# Substitutions in a minibinder against a type I restriction-modification specificity domain protein

The binder covered a long helical surface, where leucines, isoleucines and methionines lay among charged residues, with a tryptophan at one end. The target was a type I restriction-modification DNA specificity domain-containing protein from Planctomycetia. All structures and binding outcomes here were computed, and no affinity was measured.

Target: MQRLINNIAEVRMGYHFRGRVQEEPGGNALVLQIRDVDEDGRFNPDALTPMEIPNLPNHVLSAGDVVFLARGARRYAFLCDVVDHHNIVPAGYFMVLRAKDERVRPGYLAWAINQDRFQALIDSVSSGTAVPQITKGNLTELSIDVPDVQTQDRIAAIDSLMKHERTLMQKLRDRRSALLRAAARGADD

Starting design: DKVDDKIFEDFFKDAGELMDELTEIVVKAAKILGEDAEKTRKDTKKKASEEYDKGWEDYKNGTITIEEASKPFIEQLEEIRKIFDKLFEKVINQ

Predicted structure:
């Protein structure tokens, strides 16, 4: 069943910084920037930039929030589930989507936004000649398919397993590369 | 291009552990689809074990390089990804 984003999720903008993001040791928040996030939406909270953010509760990510990159060559979403004991605040070029109730699973929502069909819709309403961008208003007027929750959970579970597989694959590739470098280094000595 | 035997053995141990984790990921995906998890585990492990043992022996005998001996691990990962993509398509098309 097709549903408008506006009917299934609350959408808010990330925090607007007046200047550049700069480290403020001892600040009340950790700032999430695009360079902190890998292709699968994973990030290390310990690597984020601490800053003092006024009105913090309005800006902090909660578990189950879907973070959406609204600007750039690739506009994609990821589920944020690494928020325990951290006050993570996404930068203003992100949007945050929160499902309105349990009939829409956050992991499914992130996956659906990233599918080619929805990405084509995003492209059709994006603006800007140098740096493509979608507005909150245009995003909330787009629709996704919302199947029953069992199907959503199966899709989200498989998507999570695929991301885990890619992580393990990259680890093995890195270890093989290190082995080959060690072999080449031994030959030089 | 010889590699110290310990470095090579450590690689094969690490790779084996990563392949075990990957096998369990594929088994979990099979369970989600209602497919035979134990057959999936057995089939995935059988292919990998046969290639790894041969590669190790051939490297120790000087028949192949370390690059050649380590390549089957990467090739198996690519095959697992193809299996995973196929399973994912089944869920979407239902």
């Amino acid at each position: 069943m097709q549903r408008l984003i506006n009917n299934i999720a609350e959408v808010r903008m990330g925090y607007h910084f007046r200047g550049r993001v700069q480290e403020e040791p001892g600040g009340n928040a950790l700032v999430l920037q695009i360079r902190d996030v890998d292709e699968d939406g994973r990030f290390n909270p310990d690597a984020l930039t601490p800053m003092e953010i006024p009105n913090l509760p309005n800006h902090v990510l909660s578990a189950g929030d879907v973070v959406f990159l609204a600007r750039g060559a690739r506009r994609y979403a990821f589920l944020c589930d690494v928020v325990d004991h951290h006050n993570i605040v996404p930068a203003g070029y992100f949007m945050v989507l929160r499902a309105k109730d349990e009939r829409v699973r956050p992991g499914y929502l992130a996956w659906a936004i990233n599918q080619d069909r929805f990405q084509a819709l995003i492209d059709s309403v994006s603006s800007g000649t140098a740096v493509p961008q979608i507005t909150k208003g245009n995003l909330t007027e787009l629709s996704i398919d919302v199947p029953d929750v069992q199907t959503q959970d199966r899709i989200a579970a498989i998507d999570s397993l695929m991301k885990h597989e890619r992580t393990l694959m990259q680890k093995l590739r890195d270890r093989r590369s290190a082995l080959l470098r060690a072999a080449a280094r031994g030959a030089d000595d | 291009d010889k590699v110290d035997d310990k470095i090579f053995e450590d690689f094969f141990k690490d790779a084996g552990e990563l392949m075990d984790e990957l096998t369990e990921i594929v088994v979990k995906a099979a369970k989600i689809l209602g497919e035979d998890a134990e057959k999936t585990r057995k089939d995935t492990k059988k292919k990998a074990s046969e290639e790894y043992d041969k590669g190790w022996e051939d490297y120790k005998n000087g028949t192949i390089t370390i690059e050649e001996a380590s390549k089957p691990f990467i090739e198996q990962l690519e095959e697992i990804r193809k299996i995973f993509d196929k399973l994912f398509e089944k869920v979407i098309n239902q």

The 94-residue binder met this surface mainly through helices 1 and 4. Each mutant carried two substitutions and was compared with the best design so far.

## E21S and E67Q

Binder E21, in helix 1, lay against target L168. E67, in helix 4, touched target L180 and formed a backbone hydrogen bond with R176. When E21S and E67Q were introduced, predicted binding weakened, and the starting design was retained. Q67 kept both contacts, whereas S21 only grazed L168. Reduced packing, or the removal of two negative charges near an arginine-rich surface, may have been responsible.

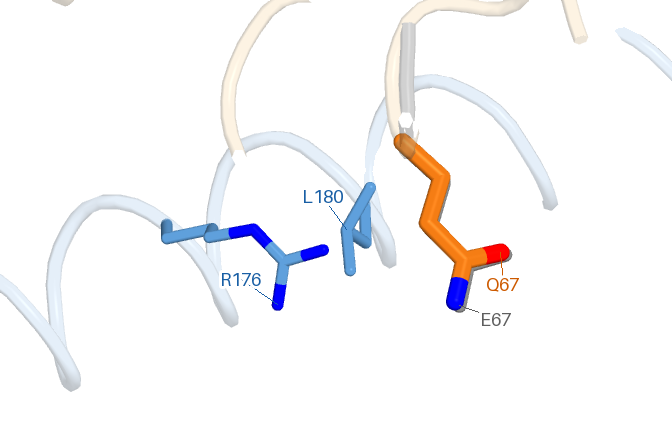
E67Q beside target R176 and L180, with the old side chain gray, the new one orange and target residues blue. Here and below, any dashes link polar atoms that lie close in one sampled model; only those that persist from model to model count as bonds in the text.

## E21Q and R81I

Binder E21 contacted target L168, while R81 in helix 4 only brushed E165 and M169. Following E21Q and R81I, the complex was predicted to be less stable, and the pair was dropped. Q21 still met L168 and I81 rested on E165 and M169, but binder E67 lost its hydrogen bond to R176. Isoleucine may have been a poor neighbor for the charged E165, although both mutants so far had also removed the charge at position 21.

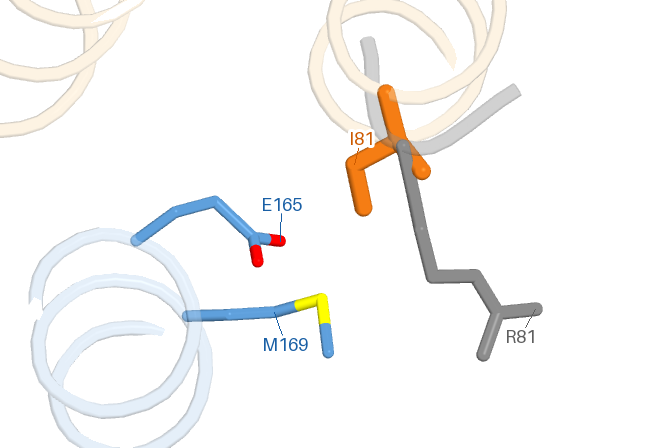
R81I with target E165 and M169.

## F11Y and I66V

Binder F11, in helix 1, sat among target L172, R175, R176 and L179, and I66, in helix 4, touched L179 and A183. F11Y with I66V was evaluated for binding, and the prediction was neutral, so the starting design stayed. Y11 preserved the contacts of phenylalanine, while V66 reached only L179. Keeping an aromatic ring at position 11 plausibly helped preserve the fit.

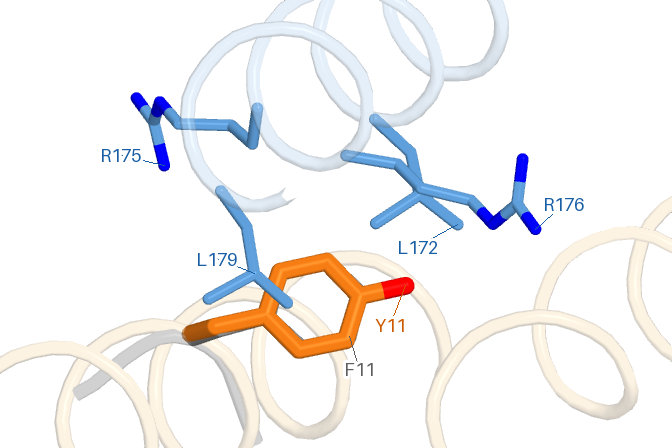
F11Y among target L172, R175, R176 and L179.

## A48S and F88Y

Binder A48 lay in a loop without lasting target contact, and F88, in helix 4, pressed against W111, I155, I158 and M162. Swapped into the starting design, A48S and F88Y boosted predicted binding, and both were carried forward. Y88 hydrogen-bonded to W111 while remaining against I158 and M162, and S48 stayed off the interface. Tyrosine probably suited the site by adding a polar anchor to a ring that still covered hydrophobic surface, although it was not tested alone.

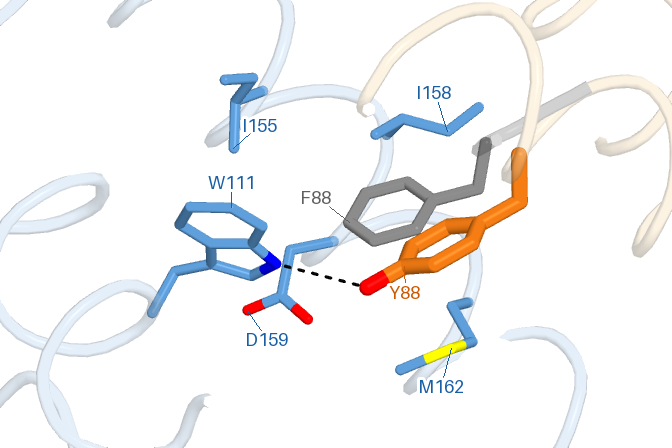
F88Y with target W111, I155, I158, D159 and M162.

## K28R and E78K

Binder K28, in helix 1, leaned on target L161, whereas E78, in helix 4, had no persistent target contact. The model estimated that K28R and E78K diminished binding, and neither was kept. R28 still touched L161 and K78 found no steady partner, so the contacts did not explain the result. Added positive charge may have been unwelcome near the target's arginines.

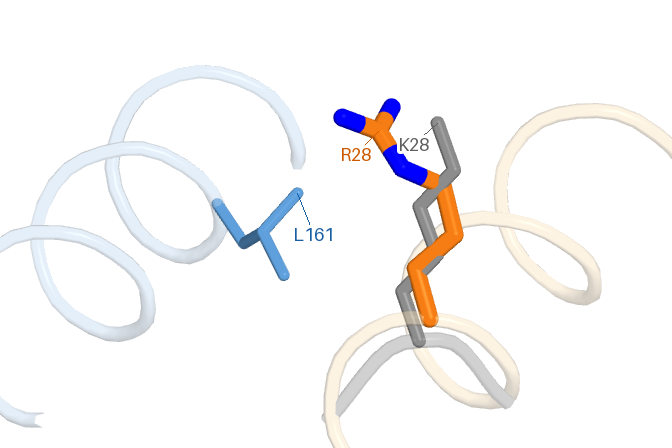
K28R beside target L161.

## I25K and D85G

Binder I25, in helix 1, contacted target L161, H164 and E165; D85, in helix 4, made no stable contact. When I25K and D85G were introduced, predicted binding weakened sharply, and the mutant was discarded. K25 retained only L161 and H164, and target M169, A157 and I158 each lost a binder contact. Lysine may have brought a charge into a partly buried site, and glycine may have loosened helix 4.

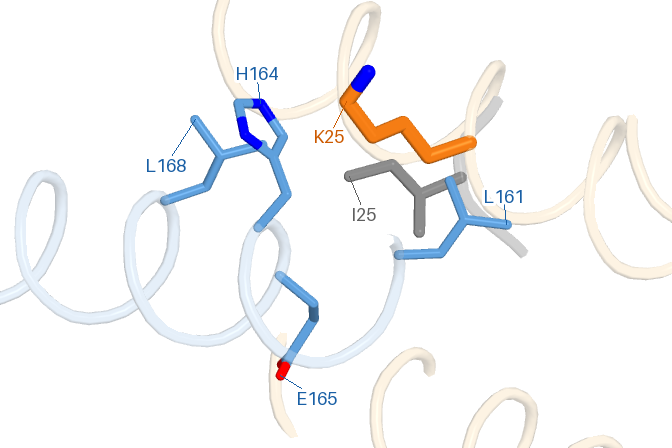
I25K with target L161, H164, E165 and L168.

## F11L and Y88F

Binder F11 spanned target L172, R175, R176 and L179, while Y88 hydrogen-bonded to W111 and covered I158 and M162. Following F11L and Y88F, the modelled complex was far less stable, and both were rejected. L11 reached only A178 and L179. F88 lay against W111, I158 and M162 but lacked the hydroxyl for the hydrogen bond. Both ends of the interface had thus lost interactions, and each probably contributed.

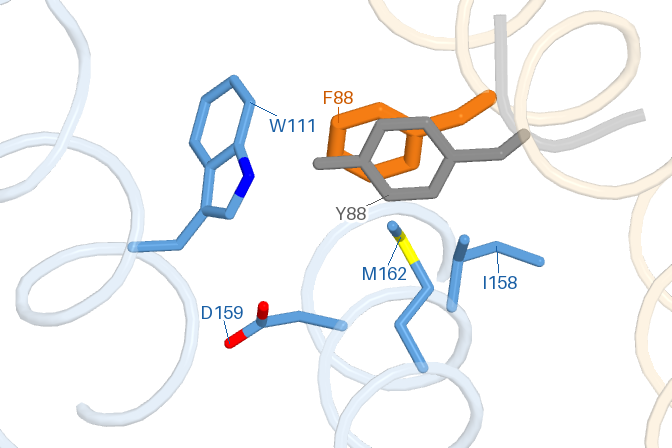
Y88F with target W111, I158, D159 and M162.

## R81Y and Y88I

Binder R81 rested on target M169, near the like-charged R173, and Y88 engaged W111, I158 and M162. R81Y with Y88I was evaluated, and the prediction was strongly unfavorable, leaving the best design so far unchanged. The mutant could not be placed reliably on the target, so its contacts were unknown. Loss of the ring and hydroxyl at position 88 was a plausible cause, but Y81 could not be excluded.

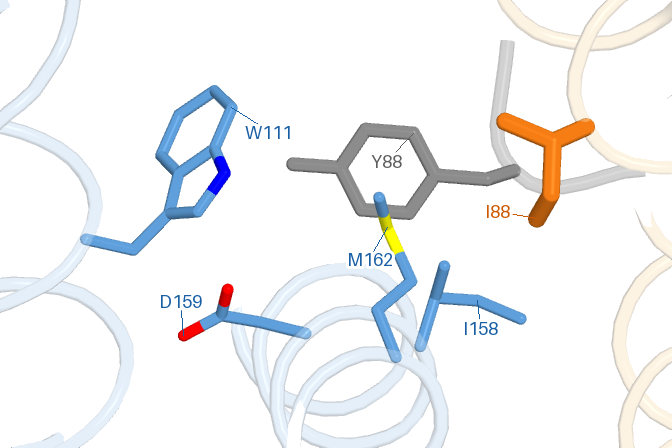
Y88I with target W111, I158, D159 and M162.

## L18A and E67R

Binder L18, in helix 1, touched target L168, K171 and L172, and E67 formed its backbone hydrogen bond with R176. Swapped into the best design so far, L18A and E67R left predicted binding about the same and were not adopted. A18 made only faint contact with the two leucines. R67 kept the hydrogen bond and touched L180, despite placing a positive charge near R176. Neither original side chain appeared essential, although new packing by binder I74, E78 and R81 may have compensated.

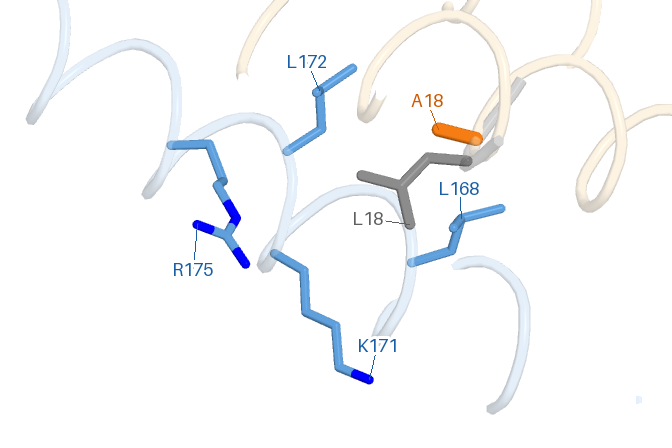
L18A with target L168, K171, L172 and R175.

## K28Y and F84S

Binder K28 touched target L161, and F84, in helix 4, covered I158, L161 and M162. The model estimated that K28Y and F84S reduced binding, so the pair was set aside. Y28 stayed on L161, while S84 exchanged the hydrophobic contacts for a hydrogen bond to E165. That bond probably could not make up for the surface a phenyl ring had buried.

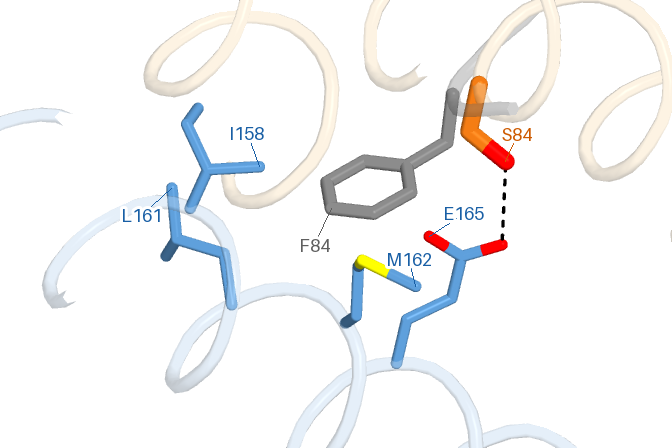
F84S with target I158, L161, M162 and E165.

## F11I and E67K

Binder F11 lay across target L172, R175, R176 and L179, and E67 was hydrogen-bonded to R176. When F11I and E67K were introduced, predicted binding fell steeply, and neither was retained. I11 touched only R175 and L179, and K67 lost the hydrogen bond, scarcely reaching R176 or L180. Because an earlier mutant had tolerated a positive charge at position 67, the missing aromatic ring seemed the likelier cause.

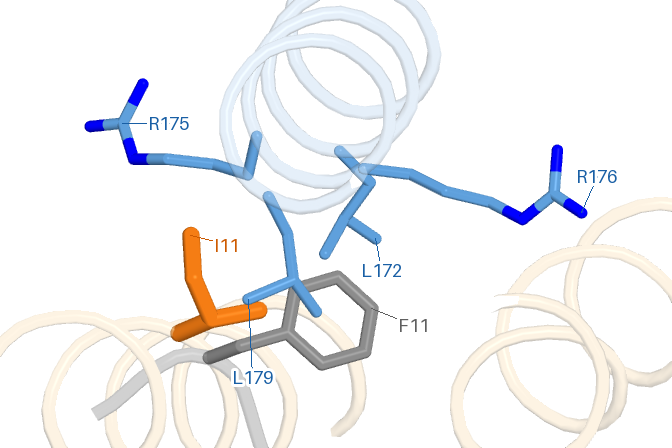
F11I among target L172, R175, R176 and L179.

## I7L and F73T

Binder I7, in helix 1, and F73, in helix 4, made only glancing contact with target L179 and L172, respectively. Following I7L and F73T, the complex was predicted to be about equally stable, and the best design so far stood. L7 settled against L179, while T73 remained marginal. Both positions probably contributed little to the interface, though opposing effects could have cancelled.

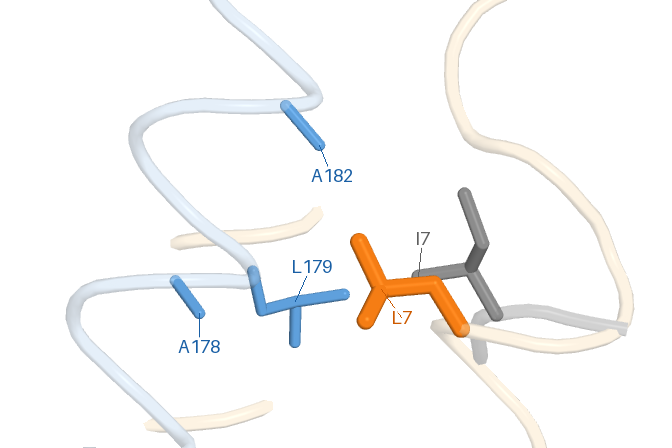
I7L with target A178, L179 and A182.

## D1K and I92F

Binder D1, in the N-terminal loop, skimmed target A183, and I92, in helix 4, rested on W111. D1K with I92F was evaluated, and the computed effect on binding was unfavorable, so neither was kept. K1 made only light contacts. F92 reached W111, I155 and I158, but the hydrogen bond between binder Y88 and W111 disappeared. The larger ring may have crowded that site, at a cost exceeding the gain in packing.

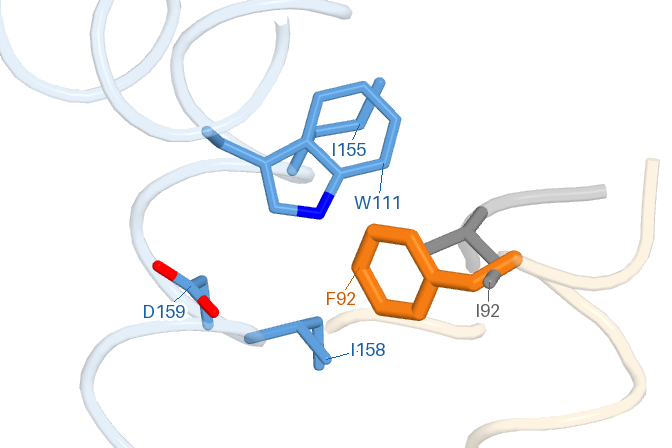
I92F with target W111, I155, I158 and D159.

## A15V and Q94Y

Binder A15, in helix 1, lay just within reach of target L172, and the C-terminal Q94 touched and hydrogen-bonded to R154. Swapped into the best design so far, A15V and Q94Y did not appreciably alter predicted binding and were not taken forward. V15 gained contact with L172 as binder F11 lost it, and Y94 lay against R154 without the hydrogen bond. Gains and losses appeared to balance.

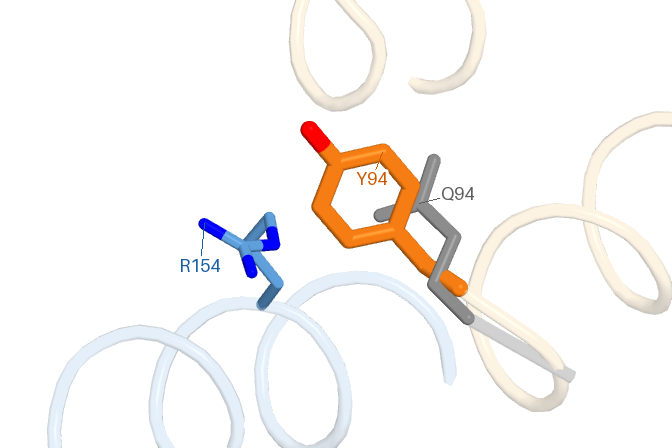
Q94Y beside target R154.

## F11A and Q94F

Binder F11 contacted target L172, R175, R176 and L179, while Q94 was hydrogen-bonded to R154. The model estimated that F11A and Q94F greatly diminished binding, and the mutant was dropped. A11 hardly reached L179, F94 moved to T151 and I155, and binder E67 and S70 both lost their hydrogen bonds to R176. Since another aromatic residue had been tolerated at position 94, the gap at position 11 probably dominated, perhaps by leaving R176 unsupported.

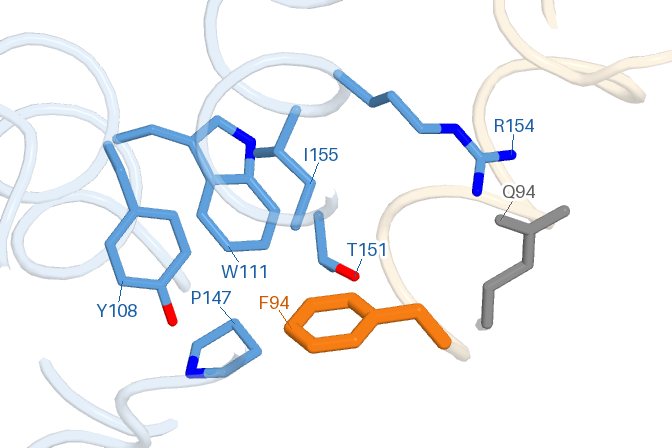
Q94F with target Y108, W111, P147, T151, R154 and I155.

## I66V and K71D

In binder helix 4, I66 touched target L179 and K71 only grazed R176. When I66V and K71D were introduced, predicted binding improved, and this mutant became the best design so far. V66 contacted L179 and A183, while D71 and the unchanged E67 both formed salt bridges with R176. Replacing a like charge with an opposite one was the probable source of the gain. I66V had earlier appeared in a neutral pair, although neither substitution was isolated.

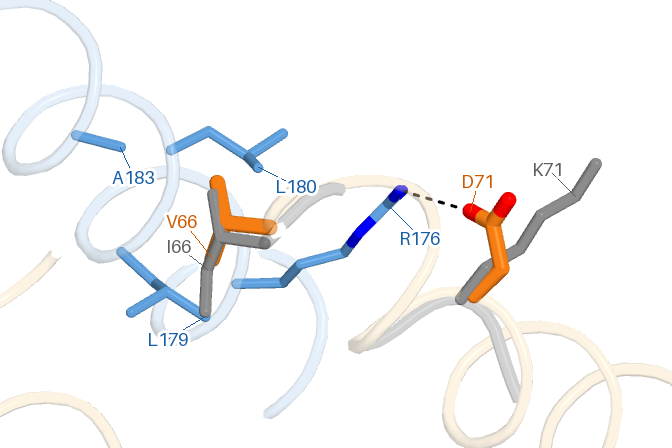
I66V and K71D with target R176, L179, L180 and A183.

## F11Y and I92V

Binder F11 sat among target L172, R175, R176 and L179, and I92 now touched both W111 and I155. Following F11Y and I92V, the complex was predicted to be much less stable, and the pair was rejected. Y11 lost L172, V92 lost I155, and the salt bridges from binder E67 to R176 and from R81 to E165 were absent. The earlier neutral mutant containing F11Y pointed toward the shorter V92 as a cause, but tyrosine may have fitted less well in this background.

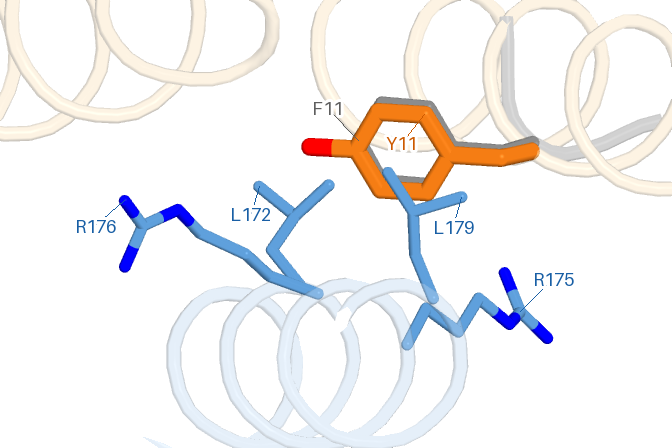
F11Y among target L172, R175, R176 and L179.

## Overall best design

The overall best design carried A48S, I66V, K71D and F88Y. It was predicted to bind far better than the starting design, and its interface was modelled with confidence.

Final design: DKVDDKIFEDFFKDAGELMDELTEIVVKAAKILGEDAEKTRKDTKKKSSEEYDKGWEDYKNGTITVEEASDPFIEQLEEIRKIFDKLYEKVINQ

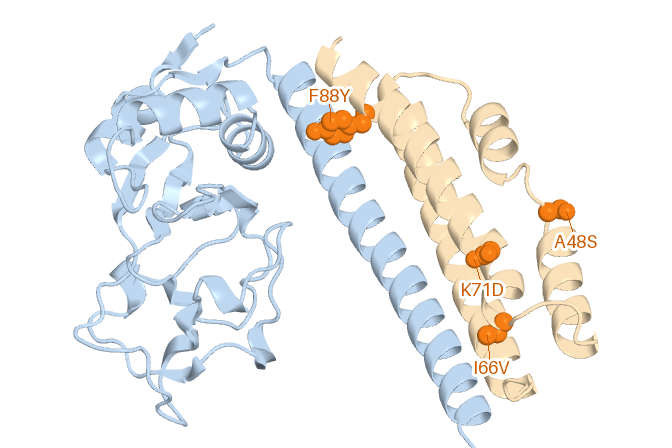
The final complex, with the target pale blue, the binder pale orange and side chains differing from the start as orange spheres.

## What the predictions favored on this target

The predictions favored an aromatic anchor near each end of the interface. At binder position 11, phenylalanine covered target L172 and L179 and lay against R175 and R176; every mutant with a nonaromatic residue there fared much worse, and tyrosine gave mixed results. At position 88, tyrosine combined packing on I158 and M162 with a hydrogen bond to W111. Nearby, isoleucine was preferred at position 92, where mutants with either a larger or a smaller residue lost predicted affinity.

Between the anchors, the favored designs kept hydrophobic I25 and F84 over the target patch around L161. Around target R176, they offered acidic side chains at binder positions 67 and 71 and a hydrogen bond from S70. Positions 7, 15, 18, 66, 73 and 94 appeared more permissive.

Because all substitutions were paired, these assignments remained inferences. The predictions argued against shrinking the aromatic anchors, placing polar or charged residues on the hydrophobic patch, and adding bulk that disturbed the hydrogen bond to W111.